# Nanobody design against a bacterial GIY-YIG domain-containing protein

A tyrosine on a β-strand sat at the centre of the site that a nanobody (VHH) was modelled to bind on a bacterial GIY-YIG domain-containing protein. None of these binders was made or assayed, and all structures and outcomes are predictions.

Target sequence: MDKHYVYIVKCKDDSLYTGYAKNVEQRVAKHNKGLGAKYTKVRRPVVLVYQEVYETKSEALKREYQIKQYSRNKKLALIKEG

Starting nanobody: QVQLQESGGGLVQAGGSLRLSCTASGRTSSIFSMGWFRQAPGKEREFVATVILINGYTDYADSVKGRFTISRDNAKNTVYLQMNSLKPEDTAVYYCAARLSETPGSSYIYRYWGQGTQVTVSS

Computed backbone of the complex, before any changes:
């Protein structure tokens, strides 16, 4: 397992959801089928707006936690310019 | 691994329009998003617009919303910036930039940059 992703989706209500996946496209599809998370199920459709890749799950989960702590404005800045 | 080439800059009167192009070459299948940044003399480089190549999602700086449109042509590995209703404040060197999808540890930054194209908006 050599790729681990942290991603952000934008929901229908303009909210942002941060997650972890090994396959981001499949995970976004699962969200849009209502089989992903409670948060996204009621806020479908969602669209991928950002991703990062890591070599280990540990690195990716640390980054996911870090991004979840960001303010909305900081997440928007990340999406726009990193 | 990725090279970016801008074109389409020039001199235009306020209220006018320009269209910038950026063509990617090299390992273009690894590109996640492409964007435009600009830098006026004596100022820091600032974000203008971005597009995610796989799904077409776009985002814009507040200062250009409604006036600028980013678009993509994946078959040509090219993104465009249509700039309408130009103002003297839009005068800058415009840079194309790319984020990759498959480079661990640095995929969240714009790693590759073009050389820039000058846009000058006269009053």
């Amino acid at each position: 397992m050599d790729k681990h992703y942290v991603y952000i989706v934008k929901c229908k209500d303009d909210s942002l959801y941060t997650g972890y996946a090994k396959n981001v496209e499949q995970r976004v599809a699962k969200h849009n089928k209502g089989l992903g998370a409670k948060y996204t199920k009621v806020r479908r459709p969602v669209v991928l707006v950002y991703q990062e890749v890591y070599e280990t799950k540990s690195e990716a989960l640390k980054r996911e936690y870090q991004i979840k702590q960001y303010s909305r404005n900081k997440k928007l800045a990340l999406i726009k310019e990193g | 691994q990725v090279q970016l080439q801008e074109s389409g800059g020039g001199l235009v009167q306020a209220g006018g329009s320009l269209r910038l192009s950026c063509t990617a070459s090299g390992r273009t299948s690894s590109i996640f998003s492409m964007g435009w940044f600009r830098q006026a003399p004596g100022k820091e480089r600032e974000f203008v617009a971005t597009v995610i190549l796989i799904n077409g999602y776009t985002d814009y700086a507040d200062s250009v919303k409604g006036r600028f449109t980013i678009s993509r042509d994946n078959a040509k590995n090219t993104v465009y910036l249509q700039m309408n209703s130009l103002k003297p404040e839009d005068t800058a060197v415009y840079y194309c930039a790319a984020r990759l999808s498959e480079t661990p540890g640095s995929s969240y930054i714009y790693r590759y940059w073009g050389q820039g194209t000058q846009v000058t908006v006269s009053s």

Numbering is sequential along each chain and follows no antibody scheme. The tyrosine, target Y50, initially touched binder F32 in CDR1 and R99 in CDR3. CDR2 covered target L48 and V49, while CDR3 reached toward target E55 and, through R99, hydrogen-bonded to the backbone at the end of the target's last helix. Each variant was made from and compared with the best design so far, called the reference.

## F32W and G105D

Binder F32 rested against target L48, Y50 and Q51, while G105 in CDR3 grazed target V53 and Y54. Replacing them with tryptophan and aspartate had a strongly negative predicted effect, and neither was kept. The variant could not be placed reliably on the target. Either larger side chain may have crowded the strand.

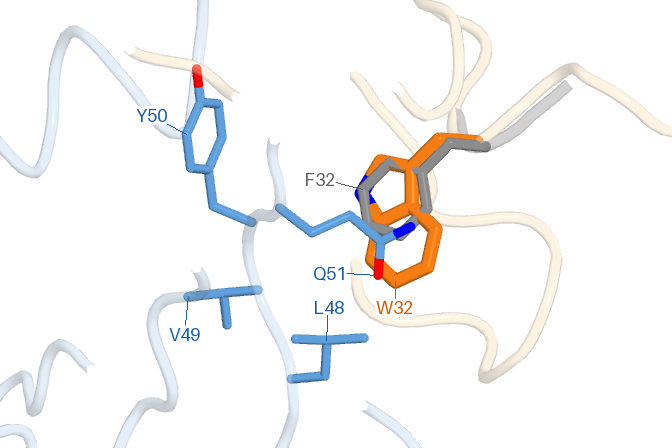
F32W laid onto the earlier pose near target L48 to Q51, with the old side chain gray, the new one orange and target residues blue. Only one of the repeated predictions is pictured each time, with dashes for its possible hydrogen bonds; the text counts only contacts that most of the models share.

## Y108F and Y110V

Two CDR3 tyrosines, Y108 against target E52 and Y110 against target E81, became phenylalanine and valine. The predicted effect was neutral, leaving the reference unchanged. Neither new residue held a consistent contact, but binder R111 gained a hydrogen bond to the target E81 backbone, which may have offset the losses.

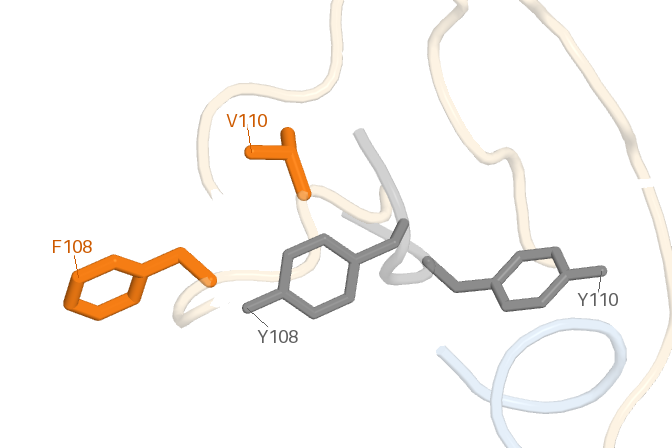
Y108F and Y110V, with the old binder laid onto the new pose and no target residue close enough to draw.

## Y57W and Y108M

In CDR2, Y57 hydrogen-bonded to target K10 and touched target V49. It became tryptophan, while binder Y108, against target E52, became methionine. The predicted effect was positive, and this variant became the reference.

W57 lay across target V47, V49 and I79, a hydrophobic patch plausibly suited to the broader indole ring. M108 settled against target Y50 and hydrogen-bonded to it through its own backbone. Binder R99 also gained contact with target E81, while binder D59 drew away from target K80. Either substitution could have supplied the benefit.

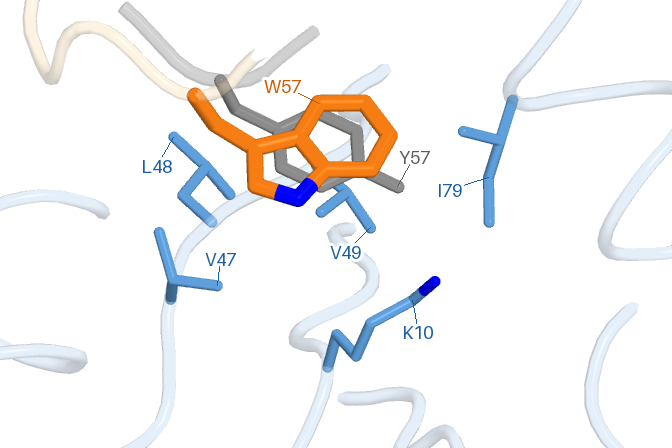
Y57W among target K10, V47, L48, V49 and I79.

## D59E

Binder D59 in CDR2, now only brushing target K80, was lengthened to glutamate. This made no appreciable difference to predicted binding, and aspartate stayed. E59 did reach the lysine, but contact between flexible, charged side chains may earn little when water competes for both.

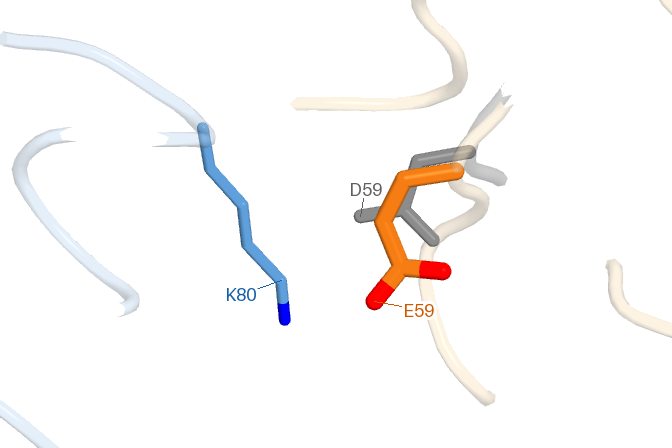
D59E beside target K80.

## S106G

Glycine replaced CDR3 residue S106, which had only glancing contact with target E52 and Y54. The substitution was positive in its predicted effect and was carried forward. G106 remained just as peripheral, but neighbouring S107 gained a hydrogen bond to target R63 and contact with target G82. Glycine's backbone freedom may have let the loop settle more comfortably.

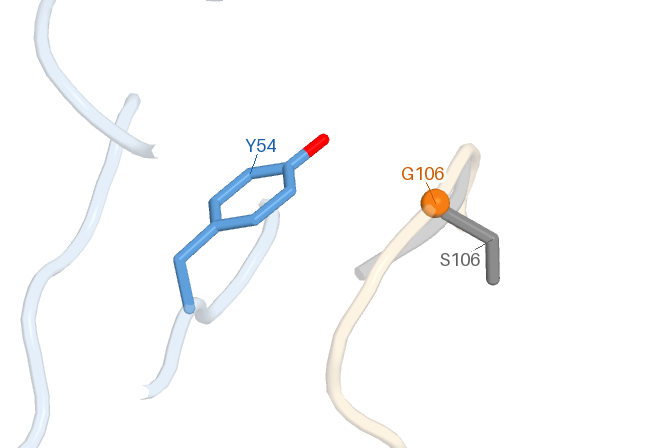
S106G near target Y54.

## L100D and S107P

Binder L100, a CDR3 residue with no lasting target contact, became aspartate. S107, bonded to target R63 and touching target G82, became proline. Together they had a positive predicted effect, and both entered the reference.

D100 stayed off the target, and P107 kept the G82 contact without the hydrogen bond. Binder S101 and P104 gained contacts with target Q51 and E55, respectively. Proline may have stiffened a useful loop shape, or aspartate may have suited its surroundings better than leucine. The two were never separated.

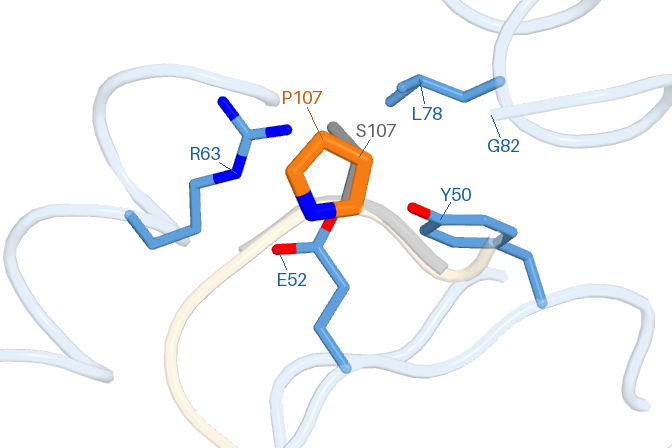
S107P with target Y50, E52, R63, L78 and G82.

## S101T and P104Q

In CDR3, S101 touched target Q51, and P104 lay against target M1, V53 and E55. With threonine and glutamine in their places, the predicted effect was negative, so the reference stood. T101 only skimmed the strand, Q104 retained just V53, and binder E102 lost its hydrogen bond to target Y5. New contacts from binder F47, D59 and M108 apparently did not compensate for a looser fit along this stretch.

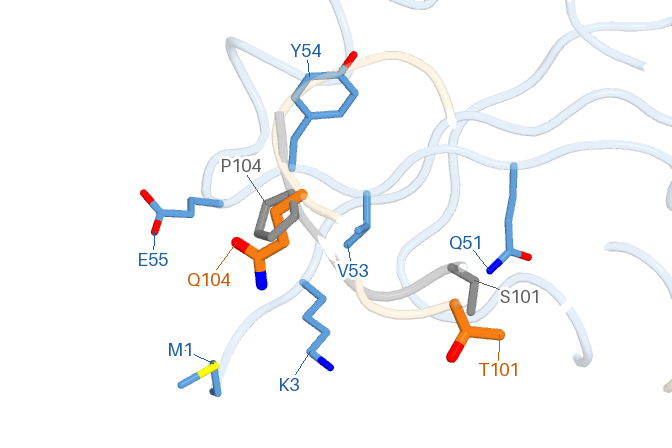
P104Q and S101T near target M1, Q51, V53 and E55.

## W57F and G105Y

Binder W57, which by now touched target K10, V47, V49 and I79, became phenylalanine. Binder G105, whose backbone hydrogen-bonded to that of target V53, became tyrosine. The predicted effect was strongly negative, and the pair was dropped.

The smaller F57 ring lost V47 and I79. Y105 leaned on target Y54 and E55 without the backbone bond, and binder P104 lost target V53 and E55. Poorer hydrophobic coverage and a displaced loop could each have contributed.

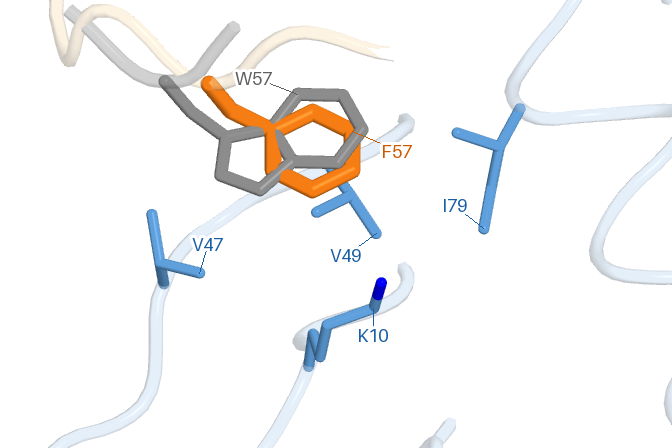
W57F with target K10, V47, V49 and I79.

## W57D

Aspartate alone replaced binder W57, the ring spanning target K10, V47, V49 and I79. The result was a large negative predicted effect, and tryptophan was retained. No dependable pose emerged. Although aspartate might pair with the lysine, a short, charged side chain was probably a poor cover for the valines and isoleucine.

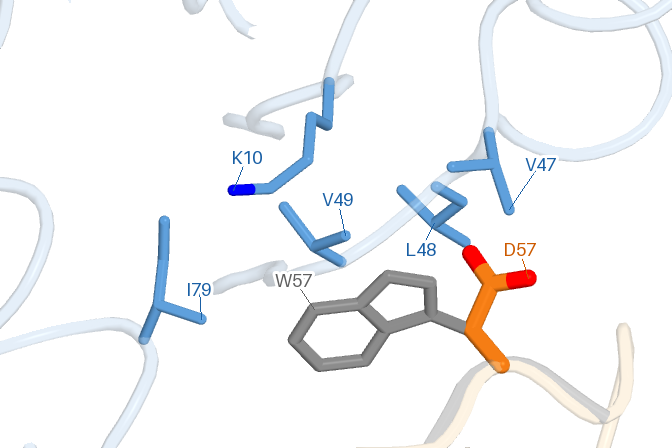
W57D laid onto the earlier pose beside target K10, V47, L48, V49 and I79.

## Y110S

Binder Y110, now making only light contact with target K80 and E81, became serine. Its predicted effect was negative, and it was not adopted. S110 had no stable partner on the target, and binder R99 lost its hydrogen bonds to target L78 and I79 along with its E81 contact. Binder R111 gained a bond to the E81 backbone.

The tyrosine may have helped position R99 in this version of the loop, although valine had been tolerated alongside Y108F in the starting design.

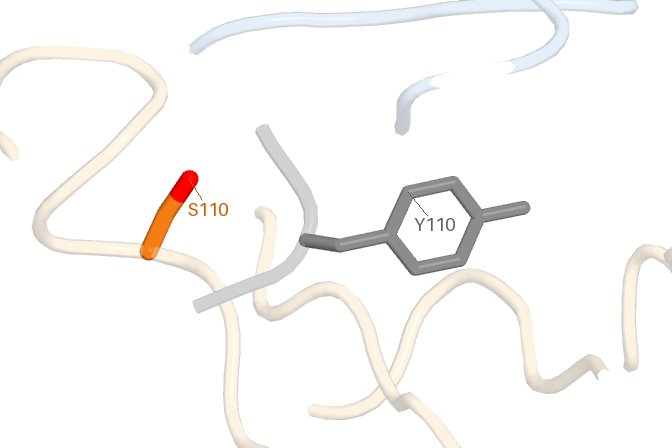
Y110S, with the old binder superimposed on the new pose and no target residue near enough to show.

## S101R

Arginine took the place of binder S101, which sat against target Q51. The predicted effect was essentially nil, and serine remained. R101 only grazed target Q51 and V53, and binder P104 gained target Y54. Binder E102 lost both its salt bridge to target K3 and its hydrogen bond to target Y5, suggesting that these polar links were dispensable or readily offset.

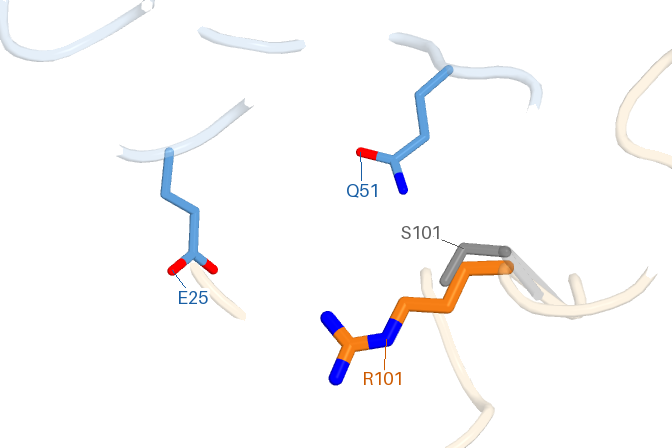
S101R near target E25 and Q51.

## G105W and I109N

This variant put tryptophan at binder G105, the backbone partner of target V53, and asparagine at binder I109, which brushed target E81. It was discarded after a strongly negative predicted effect. W105 lost the backbone bond, N109 made no consistent contact, and binder P107 left target G82, though binder M108 and Y110 gained interactions. Bulk at position 105 may have kept the loop from the strand, but a cost from I109N could not be excluded.

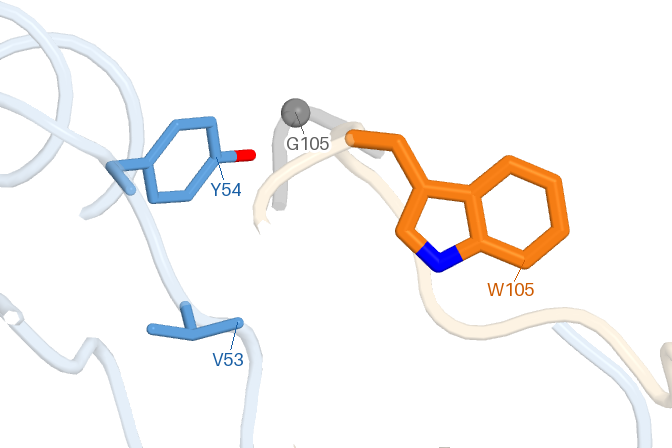
G105W beside target V53 and Y54.

## Y110P

Proline replaced binder Y110 at the fringe of target K80 and E81. The effect on predicted binding was negative, so tyrosine stayed. P110 held no contact, and binder R99 lost target E81, while binder D59 regained target K80. As with serine, the cost may have come indirectly, through poorer support for R99 in this reference.

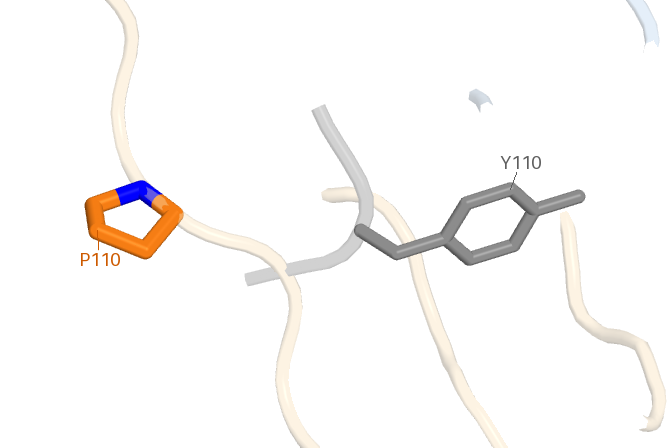
Y110P, with the old binder overlaid on the new pose and no target residue within drawing distance.

## G106W

Binder G106, only skimming target E52 and Y54, became tryptophan. A negative predicted effect left the reference in place. W106 scarcely reached E52, and the contacts did not explain the decline. Given the earlier benefit of removing serine, this position may have favoured a backbone shape most accessible to glycine.

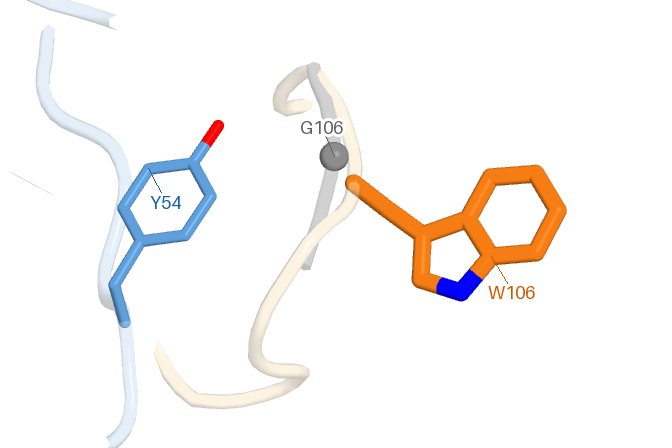
G106W near target Y54.

## N55Y and G106M

In CDR2, N55 touched target V47 and hydrogen-bonded to the target L48 backbone. It became tyrosine, while binder G106, at the edge of target E52 and Y54, became methionine. The predicted effect was strongly negative, and neither was retained.

Y55 rested on target E25 and L48 without the hydrogen bond, and M106 remained peripheral. Losing a short polar anchor may have compounded the loss of glycine's flexibility.

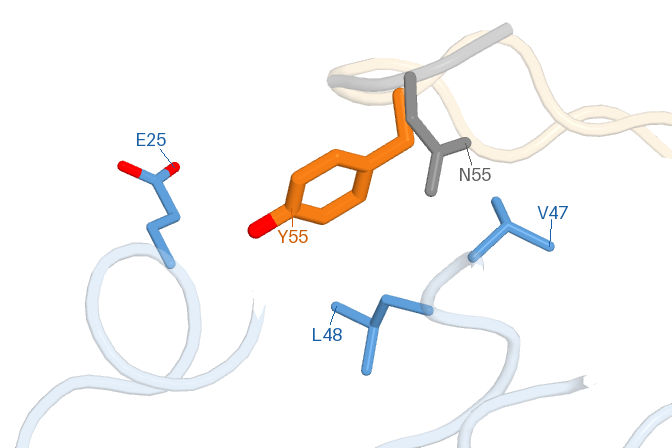
N55Y with target E25, V47 and L48.

## S101T and G105E

Binder S101, against target Q51, became threonine, and binder G105, bonded to the target V53 backbone, became glutamate. This pair had a large negative predicted effect and was set aside. T101 made only glancing contacts and E105 no lasting ones. Binder R99, E102 and P104 lost their links to target Y50, Y5 and V53, respectively. The spread of losses suggested a disturbed loop, consistent with a need for glycine at 105, although threonine may have shared the blame.

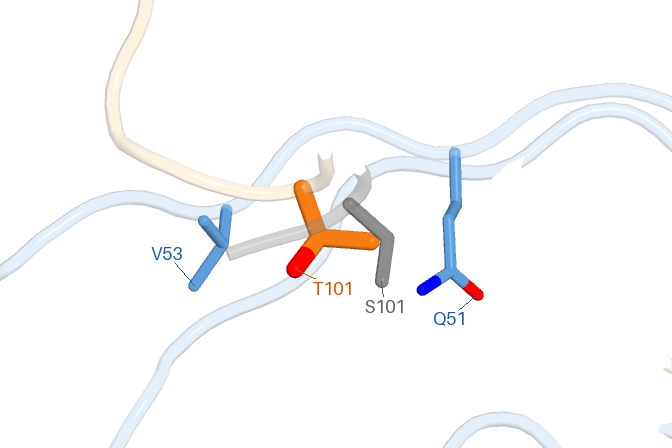
S101T beside target Q51 and V53.

## E102D and P104G

Binder E102, salt-bridged to target K3 and hydrogen-bonded to target Y5, was shortened to aspartate. Binder P104, against target M1, V53 and E55, became glycine. The combined predicted effect was negative, and the reference was kept.

D102 preserved only the salt bridge, and G104 merely brushed V53. Binder S101 and P107 also lost target Q51 and G82. Removing proline's surface and rigidity was a plausible cause, as was the acid's shorter reach.

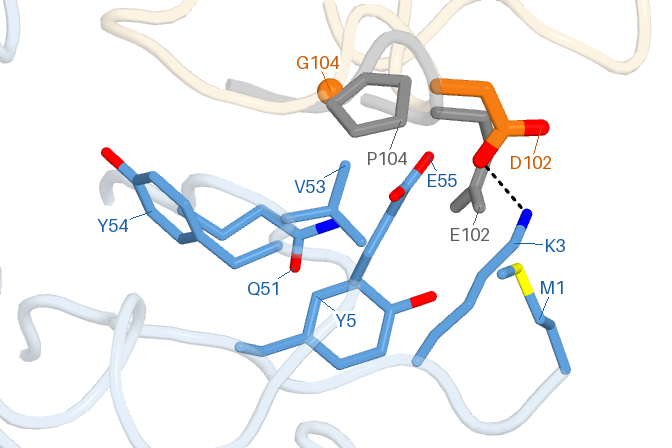
E102D and P104G near target M1, K3, Y5, V53 and E55.

## R99K and P104I

Binder R99 touched target Y50 and E81 and hydrogen-bonded to the backbones of target L78 and I79. It became lysine, while isoleucine replaced binder P104 against target M1, V53 and E55. The predicted effect was negative, and neither substitution was adopted.

K99 kept the hydrogen bonds but lost Y50 and E81, and I104 exchanged M1 for target Y54. Binder F37, S101 and E102 lost interactions too. Lysine may have lacked the flat surface of arginine's guanidinium group, though proline's removal could also explain the result.

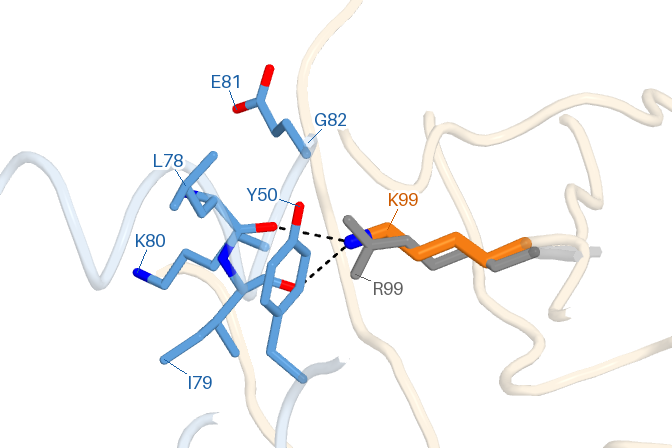
R99K with target Y50 and L78 to G82.

## The final design and what the target favours

The best design carried Y57W, L100D, S106G, S107P and Y108M. Their combined predicted effect relative to the start was strongly positive, and the interface was modelled with confidence.

Final nanobody: QVQLQESGGGLVQAGGSLRLSCTASGRTSSIFSMGWFRQAPGKEREFVATVILINGWTDYADSVKGRFTISRDNAKNTVYLQMNSLKPEDTAVYYCAARDSETPGGPMIYRYWGQGTQVTVSS

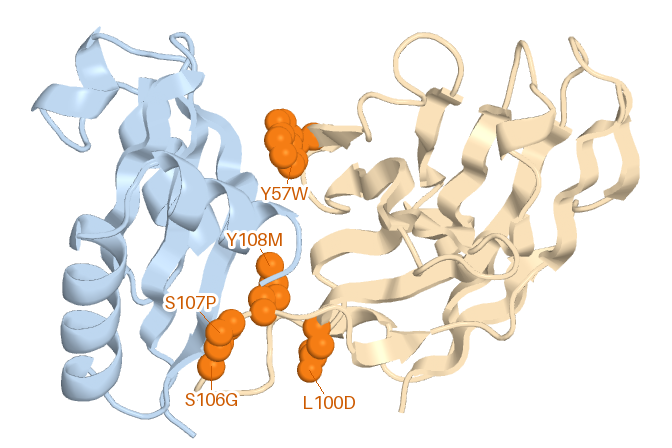
The final complex, with the target pale blue, the binder pale orange and side chains that differ from the start as orange spheres.

The predictions favoured a binder that covered the target's V47 to V53 stretch with hydrophobic side chains and backbone hydrogen bonds. Binder position 57 suited a broad aromatic ring, with tryptophan linking that strand to target I79 and aspartate faring far worse. Binder F32, I52 and M108 covered the area around target V49 and Y50, while framework F37 and F47 met target E81 and K80. A short amide at binder 55 and arginine at 99 supplied bonds to the target backbone, although each was replaced only alongside another substitution.

In CDR3, the predictions favoured proline at 104, glycines at 105 and 106, and the pairing of D100 with P107. Every replacement of G105 came in a strongly negative variant, though always with a second change, whereas single substitutions supported glycine at 106. Glutamate at 59 and arginine at 101 brought no predicted gain. The changes to avoid, on these predictions, were a small acid at 57, side chains on either glycine, and serine or proline in place of Y110, even though that tyrosine hardly met the target.